# Design review: a minibinder against an NlpC/P60 family protein

The surface this binder covers is a stretch of β-strands and neighboring loops on an NlpC/P60 family protein from Pseudomonadota. It presents a tryptophan and several aliphatic side chains among charged and polar groups. The binder, 74 residues long, meets it with its own strands and loops.

Target sequence: MPYIAGNPRKFVDESVGNGQCVAYARAAAQMPHTAAWQRGTLVKGNLDLQPGTAIATFDDNGHYGNHTDGRSHVAIYLGQDASGIRVLDQWVAHKRDQAGHKITVPQPVHERIILFRKAPRVENNGDNYYVVE

Starting binder sequence: MKIKAVYHPDIGKLFRLSDEEEIEFFNKNFNKKFKSIEEVEEFVLSNQLYSEKNDVVRLKLKDGSKINVYLEED

In silico complex, binder last:
């Protein structure tokens, strides 16, 4: 059974937990630890999919791999069209200041589109998203 | 790097305007005098953050609203 966020916008403009994508999705949709996640149906083209549904990338073996190199991402589905999937998610980014110091820059929960496009990283292709069950 | 599309969540719309229209949009919203799309693209790139999870540049407009700019390699 899919995990559904009843109020996906509850955390808009907040960073949940450690700021990583899993922390938001788990809080919003009451998801178990990632080891329990199973790859469900493909998101692209599933126009009956309920807003609030948790969606994620999966490894070829059907597991959520918790990778940090762009292969793993989880988000809350809001809808889709020919251009991509509208989601709510969060992550942590980095920049360097003028002195060269690495600064952590949380990217709080906010709406974006995951485009249907040919991109090098798995998480940046909307084609790679499945319902989490 | 080229601008592929812009998403404005408050409008709920993904768009790619003509280069001239994009220049006007960015000049207005960031109080700039860009003369070419290349200058706009350099501005967007200067705001890029490094992340393993995201390939989008998020910008805050003068009115406080946010947009997401998607870039694509040349």
């Amino acid at each position: 059974m899919p995990y559904i966020a009843g109020n996906p916008r509850k955390f808009v403009d907040e960073s949940v937990g450690n700021g990583q994508c899993v922390a938001y999705a788990r809080a919003a949709a009451q998801m178990p630890h990632t080891a329990a996640w199973q790859r469900g149906t493909l998101v692209k083209g599933n126009l009956d999919l309920q807003p609030g549904t948790a969606i994620a990338t999966f490894d070829d073996n059907g597991h959520y791999g918790n990778h940090t190199d762009g292969r793993s991402h989880v988000a809350i589905y809001l809808g889709q069209d020919a251009s991509g999937i509208r989601v709510l998610d969060q992550w942590v980014a980095h920049k360097r200041d003028q002195a060269g110091h690495k600064i952590t820059v949380p990217q709080p929960v906010h709406e974006r589109i995951i485009l249907f496009r040919k991109a090098p990283r798995v998480e940046n292709n909307g084609d790679n998203y499945y319902v989490v069950e | 790097m080229k601008i592929k599309a812009v998403y404005h969540p408050d409008i709920g719309k993904l768009f790619r305007l003509s280069d001239e229209e994009e220049i006007e949009f960015f000049n207005k919203n960031f109080n700039k005098k860009f003369k070419s799309i290349e200058e706009v693209e350099e501005f967007v790139l200067s705001n890029q953050l490094y992340s393993e999870k995201n390939d989008v540049v998020r910008l805050k407009l003068k009115d406080g609203s946010k947009i997401n700019v998607y870039l694509e390699e040349d």

All structures here are computer models, and every effect on binding is predicted from them rather than measured. Each design mutates the running best, which is initially the starting binder.

## The binder's central loop

The first design combines L49M and D55E. Binder Leu49 rests against target Ala93, Lys95 and Val105, while binder Asp55 forms a salt bridge with target Arg117. The variant is predicted to bind less avidly than the running best. It cannot be placed reliably on the target, so contacts do not show which mutation is responsible.

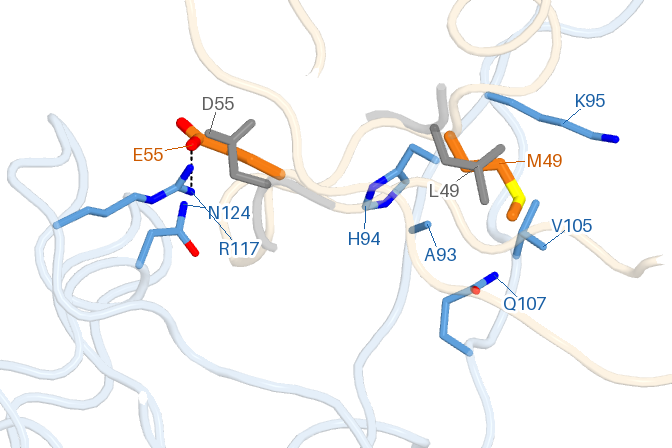
L49M and D55E near target Ala93, Lys95, Val105 and Arg117, with old side chains in gray, new ones in orange and target residues in blue. Each close-up shows one of several predicted models, with close polar atoms joined by dashes; some don't hold up in repeat predictions, and the text doesn't count them.

N54S shortens binder Asn54, which touches target Trp91 and hydrogen-bonds through its backbone to target Glu123. The mutation is expected to be a wash and is not kept. Serine makes no persistent contact, which suggests that the asparagine's contacts contribute little here.

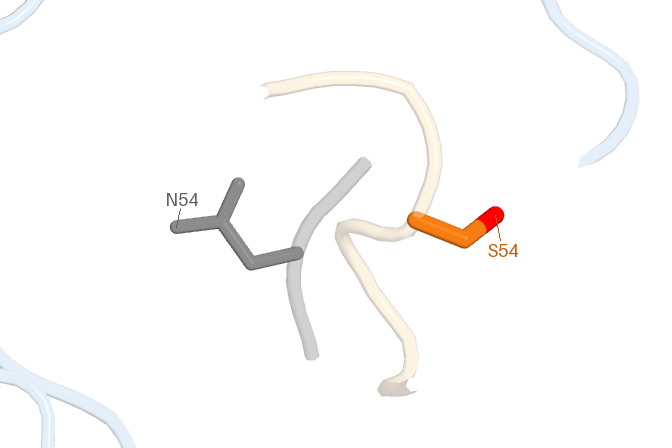
N54S, with the old binder laid onto the new pose and no target residue close enough to draw.

Next, L49V is paired with K53R. Binder Leu49 covers the patch around target Ala93. Binder Lys53 lies against target Trp91 and Glu123 and hydrogen-bonds to the backbone of target His67 and Ser72. In the model, the pair renders the binder less potent at binding the target. No dependable arrangement emerges. Valine may be too short or arginine's guanidinium too broad, but the effects cannot be separated.

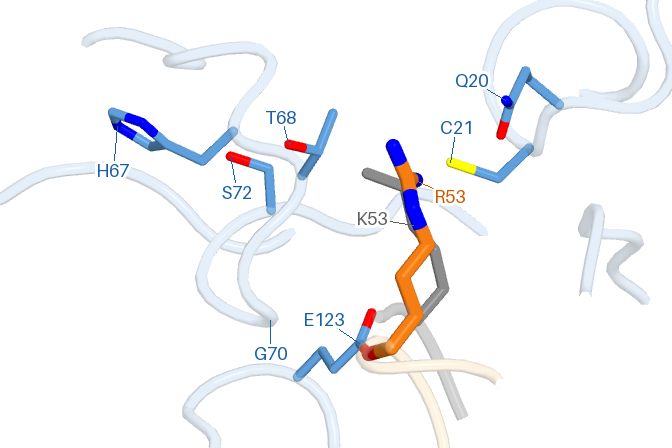
K53R near target His67, Ser72 and Glu123.

## The strands facing target Ile113, Leu115 and Trp91

L14F and Y70F change binder Leu14 and Tyr70, which both touch target Ile113 and Leu115. The tyrosine also hydrogen-bonds to the backbone of that isoleucine. This variant is predicted to bind far less avidly than the running best. Its position on the target is uncertain. Crowding at binder position 14 and loss of the tyrosine hydroxyl are both plausible causes.

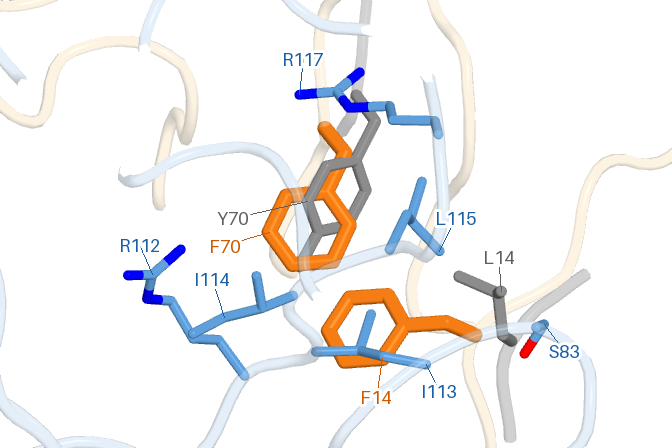
L14F and Y70F beside target Ile113 and Leu115.

V56L adds a carbon to binder Val56, which sits against target Trp91. The mutation is a predicted improvement and becomes part of the running best. Leucine touches the same tryptophan, and binder Asn54 gains a contact with target Arg121. The longer side chain probably covers the broad indole ring more fully.

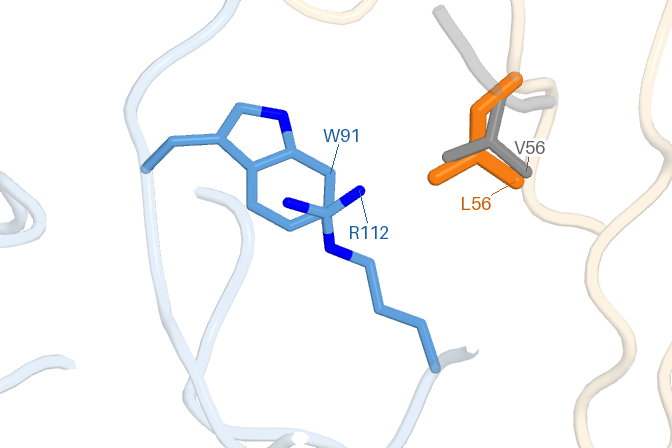
V56L beside target Trp91 and Arg112.

## Binder tyrosines and the loop's charges

Y50F comes with D55E. Binder Tyr50 touches target His94 and Lys95 and shares a backbone hydrogen bond with the histidine. Binder Asp55 pairs with target Arg117 and touches target Asn124. As modelled, the mutations leave the binder neither more nor less potent, and neither is retained. The backbone bond and salt bridge both survive, which may explain why losing a few other contacts matters little.

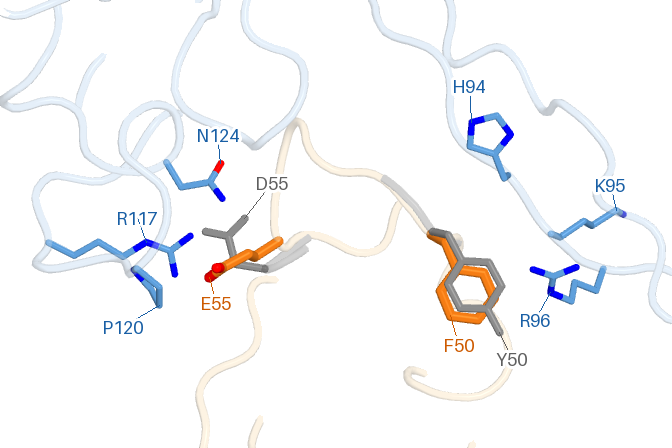
Y50F and D55E near target His94, Lys95, Arg117 and Asn124.

The next design combines Y7E and K53Y. Binder Tyr7 hydrogen-bonds to target Glu111 and lies against Arg112 and Ile113. Binder Lys53 now sits among target His73, Trp91 and Arg112, with a hydrogen bond to the histidine and a salt bridge to target Glu123. The variant is expected to bind less avidly than the running best. The new glutamate only grazes target Arg112, while the new tyrosine keeps the histidine bond but loses the salt bridge. Either loss could account for the result.

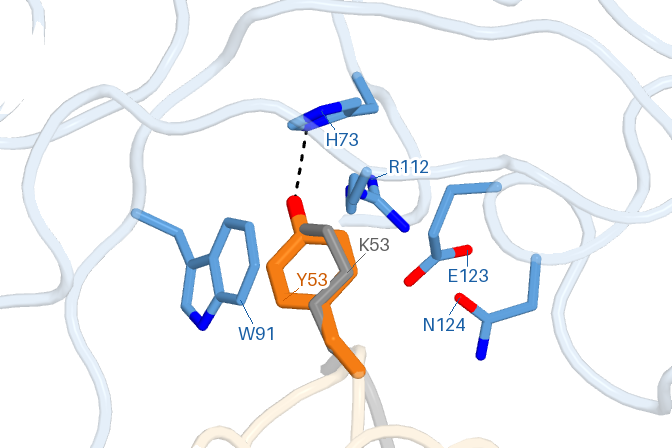
K53Y among target His73, Trp91, Arg112 and Glu123.

Y7V changes only binder Tyr7, the partner of target Glu111, Arg112 and Ile113. It is predicted to be a setback. Valine just brushes the isoleucine, and binder Pro9 loses contact with target Glu111. The position appears to need the tyrosine's reach, its hydroxyl or both.

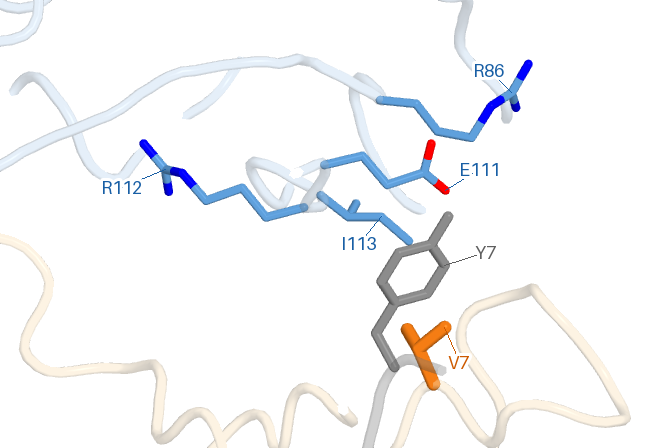
Y7V near target Glu111, Arg112 and Ile113.

## Basic side chains on the binder's strands

R58L replaces binder Arg58, which touches target Trp91 close to the like charge of target Arg112. The computed effect is a less potent binder. Leucine keeps the tryptophan contact, adds one with target His110 and removes the possible repulsion, so the contacts do not explain the decline.

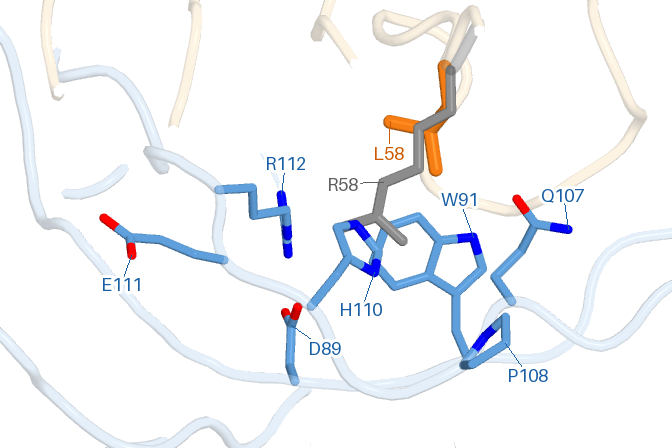
R58L near target Trp91, His110 and Arg112.

K66N alters binder Lys66, which forms a salt bridge with target Asp13 and touches target His110. The variant is predicted to bind about as well as the running best, and lysine stays. Asparagine holds neither contact. The bridge may be worth little, as is common when water competes for both charges.

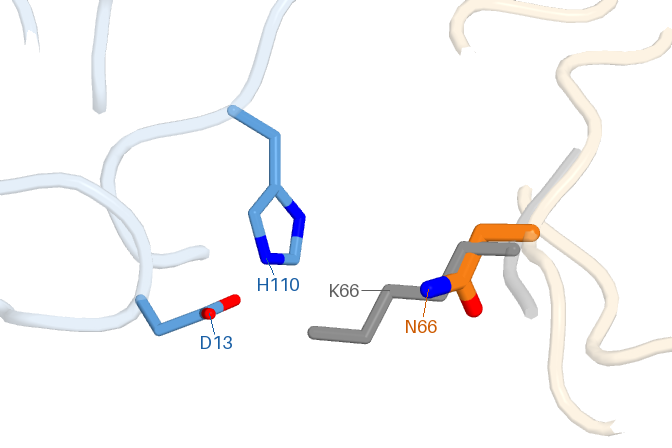
K66N near target Asp13 and His110.

K4D and R58K change binder Lys4, which touches target Leu115, and binder Arg58, against target Trp91. Together they are expected to be a large setback. The aspartate gains a salt bridge with target Arg117 and the new lysine still meets the tryptophan. These contacts do not account for so large a loss, and neither mutation can be blamed alone.

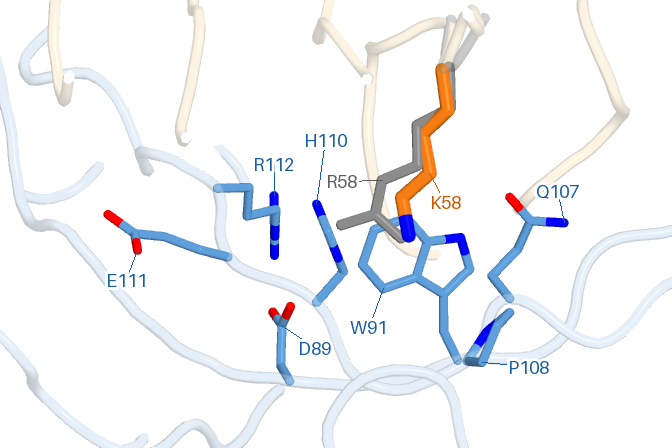
R58K near target Asp89, Trp91 and Arg112.

## The target's aliphatic patches

L49I moves the branch point of binder Leu49, which lies on target Ala93, Lys95 and Val105. In the prediction, it renders the binder far less potent. Isoleucine keeps the alanine and valine contacts but loses the lysine. Contacts shift elsewhere too, and binder Ser51 loses its backbone hydrogen bond to target Arg121. Branching next to the backbone may change how the loop sits, suggesting that leucine's particular shape matters.

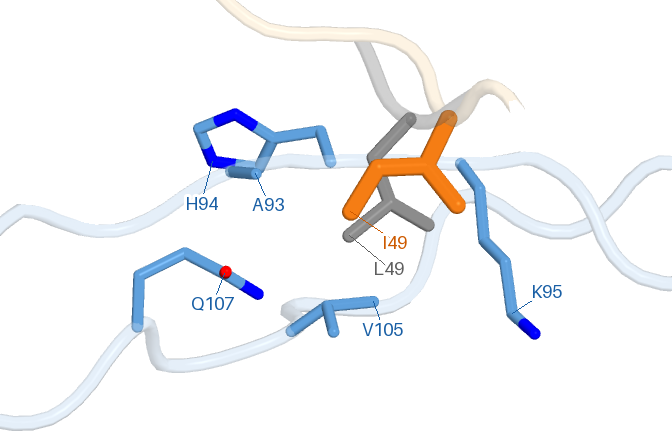
L49I against target Ala93, Lys95 and Val105.

Y70E replaces binder Tyr70, which covers target Ile113 and Leu115 and hydrogen-bonds to the isoleucine's backbone. The variant is predicted to bind far less avidly than the running best. Its new contacts cannot be assigned with confidence. Glutamate probably suits this nonpolar patch poorly, since it lacks a ring and is costly to remove from water.

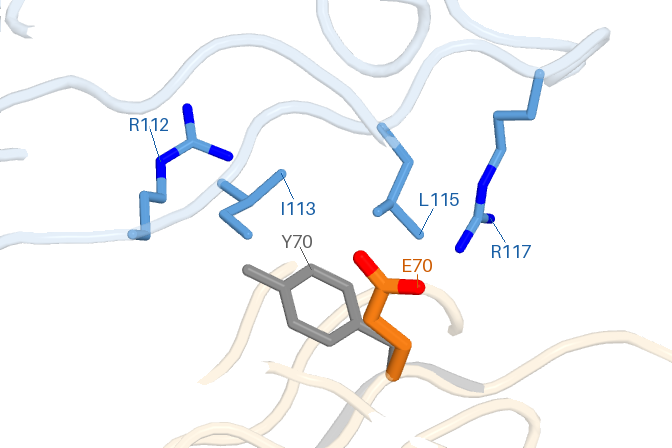
Y70E, laid onto the earlier design's pose, near target Ile113 and Leu115.

## Where binder and target loops meet

E52P changes binder Glu52, which touches target Thr68 and Gly70 and lies against the like-charged target Glu123. It also hydrogen-bonds to the backbone of target Asp69 and, through its own backbone, to target Arg121. The mutation is a computed improvement and joins V56L in the running best. Proline rests on target Asp69 and Gly70 and makes a backbone hydrogen bond to target Asn124, while the backbone of binder Leu71 gains one to target Arg117. A stiffer loop and relief of charge repulsion may both contribute.

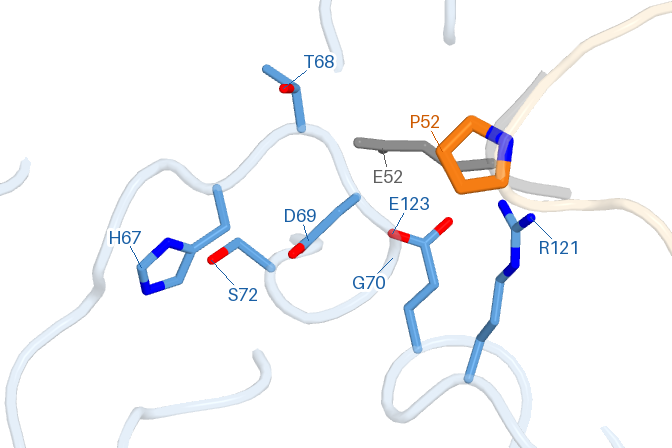
E52P near target Asp69, Gly70, Arg121 and Glu123.

K53A and D55I replace binder Lys53 and Asp55, which form salt bridges with target Glu123 and Arg117, respectively. The pair is predicted to render the binder less potent. Alanine reaches only target Trp91, isoleucine touches only target Asn124, and binder Pro52 loses target Asp69 and Gly70. The missing polar interactions are a likely cause, though each mutation's share is unknown.

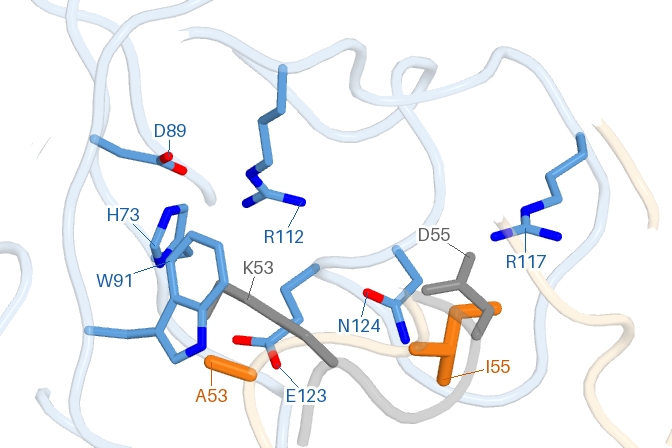
K53A and D55I near target Trp91, Arg117, Glu123 and Asn124.

Another design pairs Q48R with D55E. Binder Gln48 has no lasting target contact, while binder Asp55 pairs with target Arg117 and touches target Asn124. This variant is expected to bind more avidly than the running best, and both mutations are carried forward. Binder Arg48 also lacks a steady partner. Binder Glu55 touches target Arg117 without the salt bridge and hydrogen-bonds to target Asn124, and binder Asn54 gains a hydrogen bond to target Arg121. These bonds may help, but D55E brings no predicted gain in its earlier pairings, and neither mutation is tested alone.

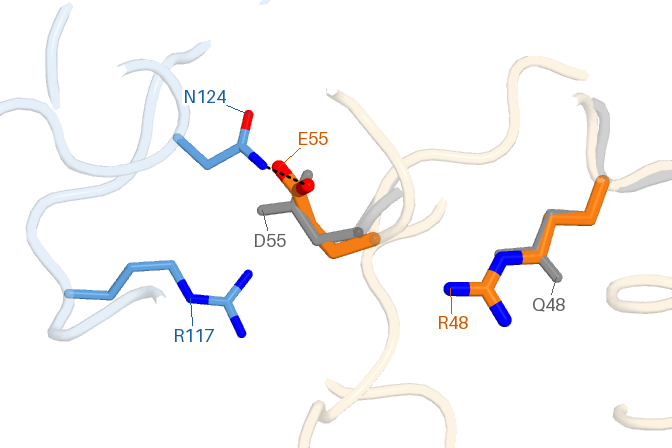
Q48R and D55E, shown with target Arg117 and Asn124.

K53F is combined with E55D. Binder Lys53 bonds with target His73 and Glu123, and binder Glu55 with target Asn124. The combination is a predicted setback. Phenylalanine fills the lysine's site without its hydrogen bond or salt bridge. Aspartate regains the bridge to target Arg117 but loses the bond to target Asn124. Nonpolar bulk may be a poor substitute for lysine's charged tip, although the reversion could also contribute.

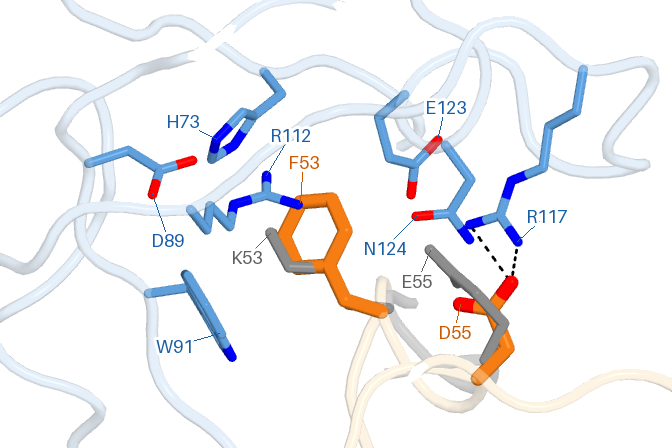
K53F and E55D near target His73, Arg117, Glu123 and Asn124.

## The interface as a whole

The best design overall carries Q48R, E52P, D55E and V56L. It is predicted to bind far better than the starting binder, and its interface is modelled with confidence.

Final binder sequence: MKIKAVYHPDIGKLFRLSDEEEIEFFNKNFNKKFKSIEEVEEFVLSNRLYSPKNELVRLKLKDGSKINVYLEED

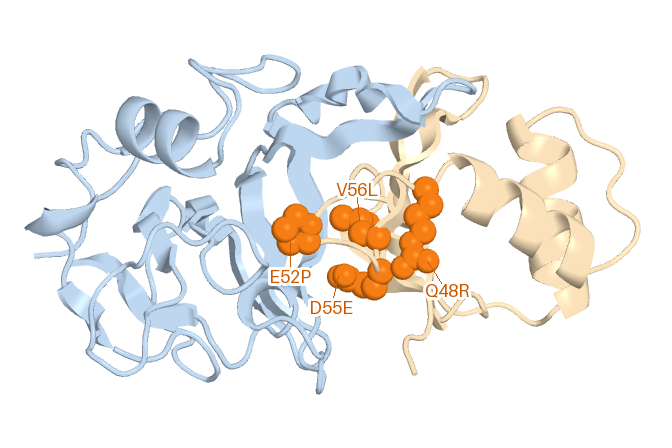
The final complex, with the target in pale blue, the binder in pale orange and side chains that differ from the start as orange spheres.

On the target's strands, the predictions favor closely fitted aliphatic and aromatic side chains. Binder position 49 prefers leucine against target Ala93, Lys95 and Val105, and binder position 56 prefers leucine to valine against target Trp91. Tyrosines at binder positions 7 and 70 combine packing around target Ile113 with hydrogen bonds.

In the binder's central loop, the predictions favor proline at 52 and lysine at 53, reaching target His73 and Glu123, though that lysine is only ever replaced alongside another mutation. Binder Arg48 and Glu55 are supported as a pair. Binder positions 50, 54 and 66 appear tolerant of the substitutions tried.

The predictions argue against isoleucine at binder position 49, valine at 7, glutamate at 70 and leucine in place of arginine at 58. They also strongly disfavor L14F with Y70F, and K4D with R58K. On this surface, a conservative substitution can carry a large predicted cost, and an added salt bridge is no assurance of better predicted binding.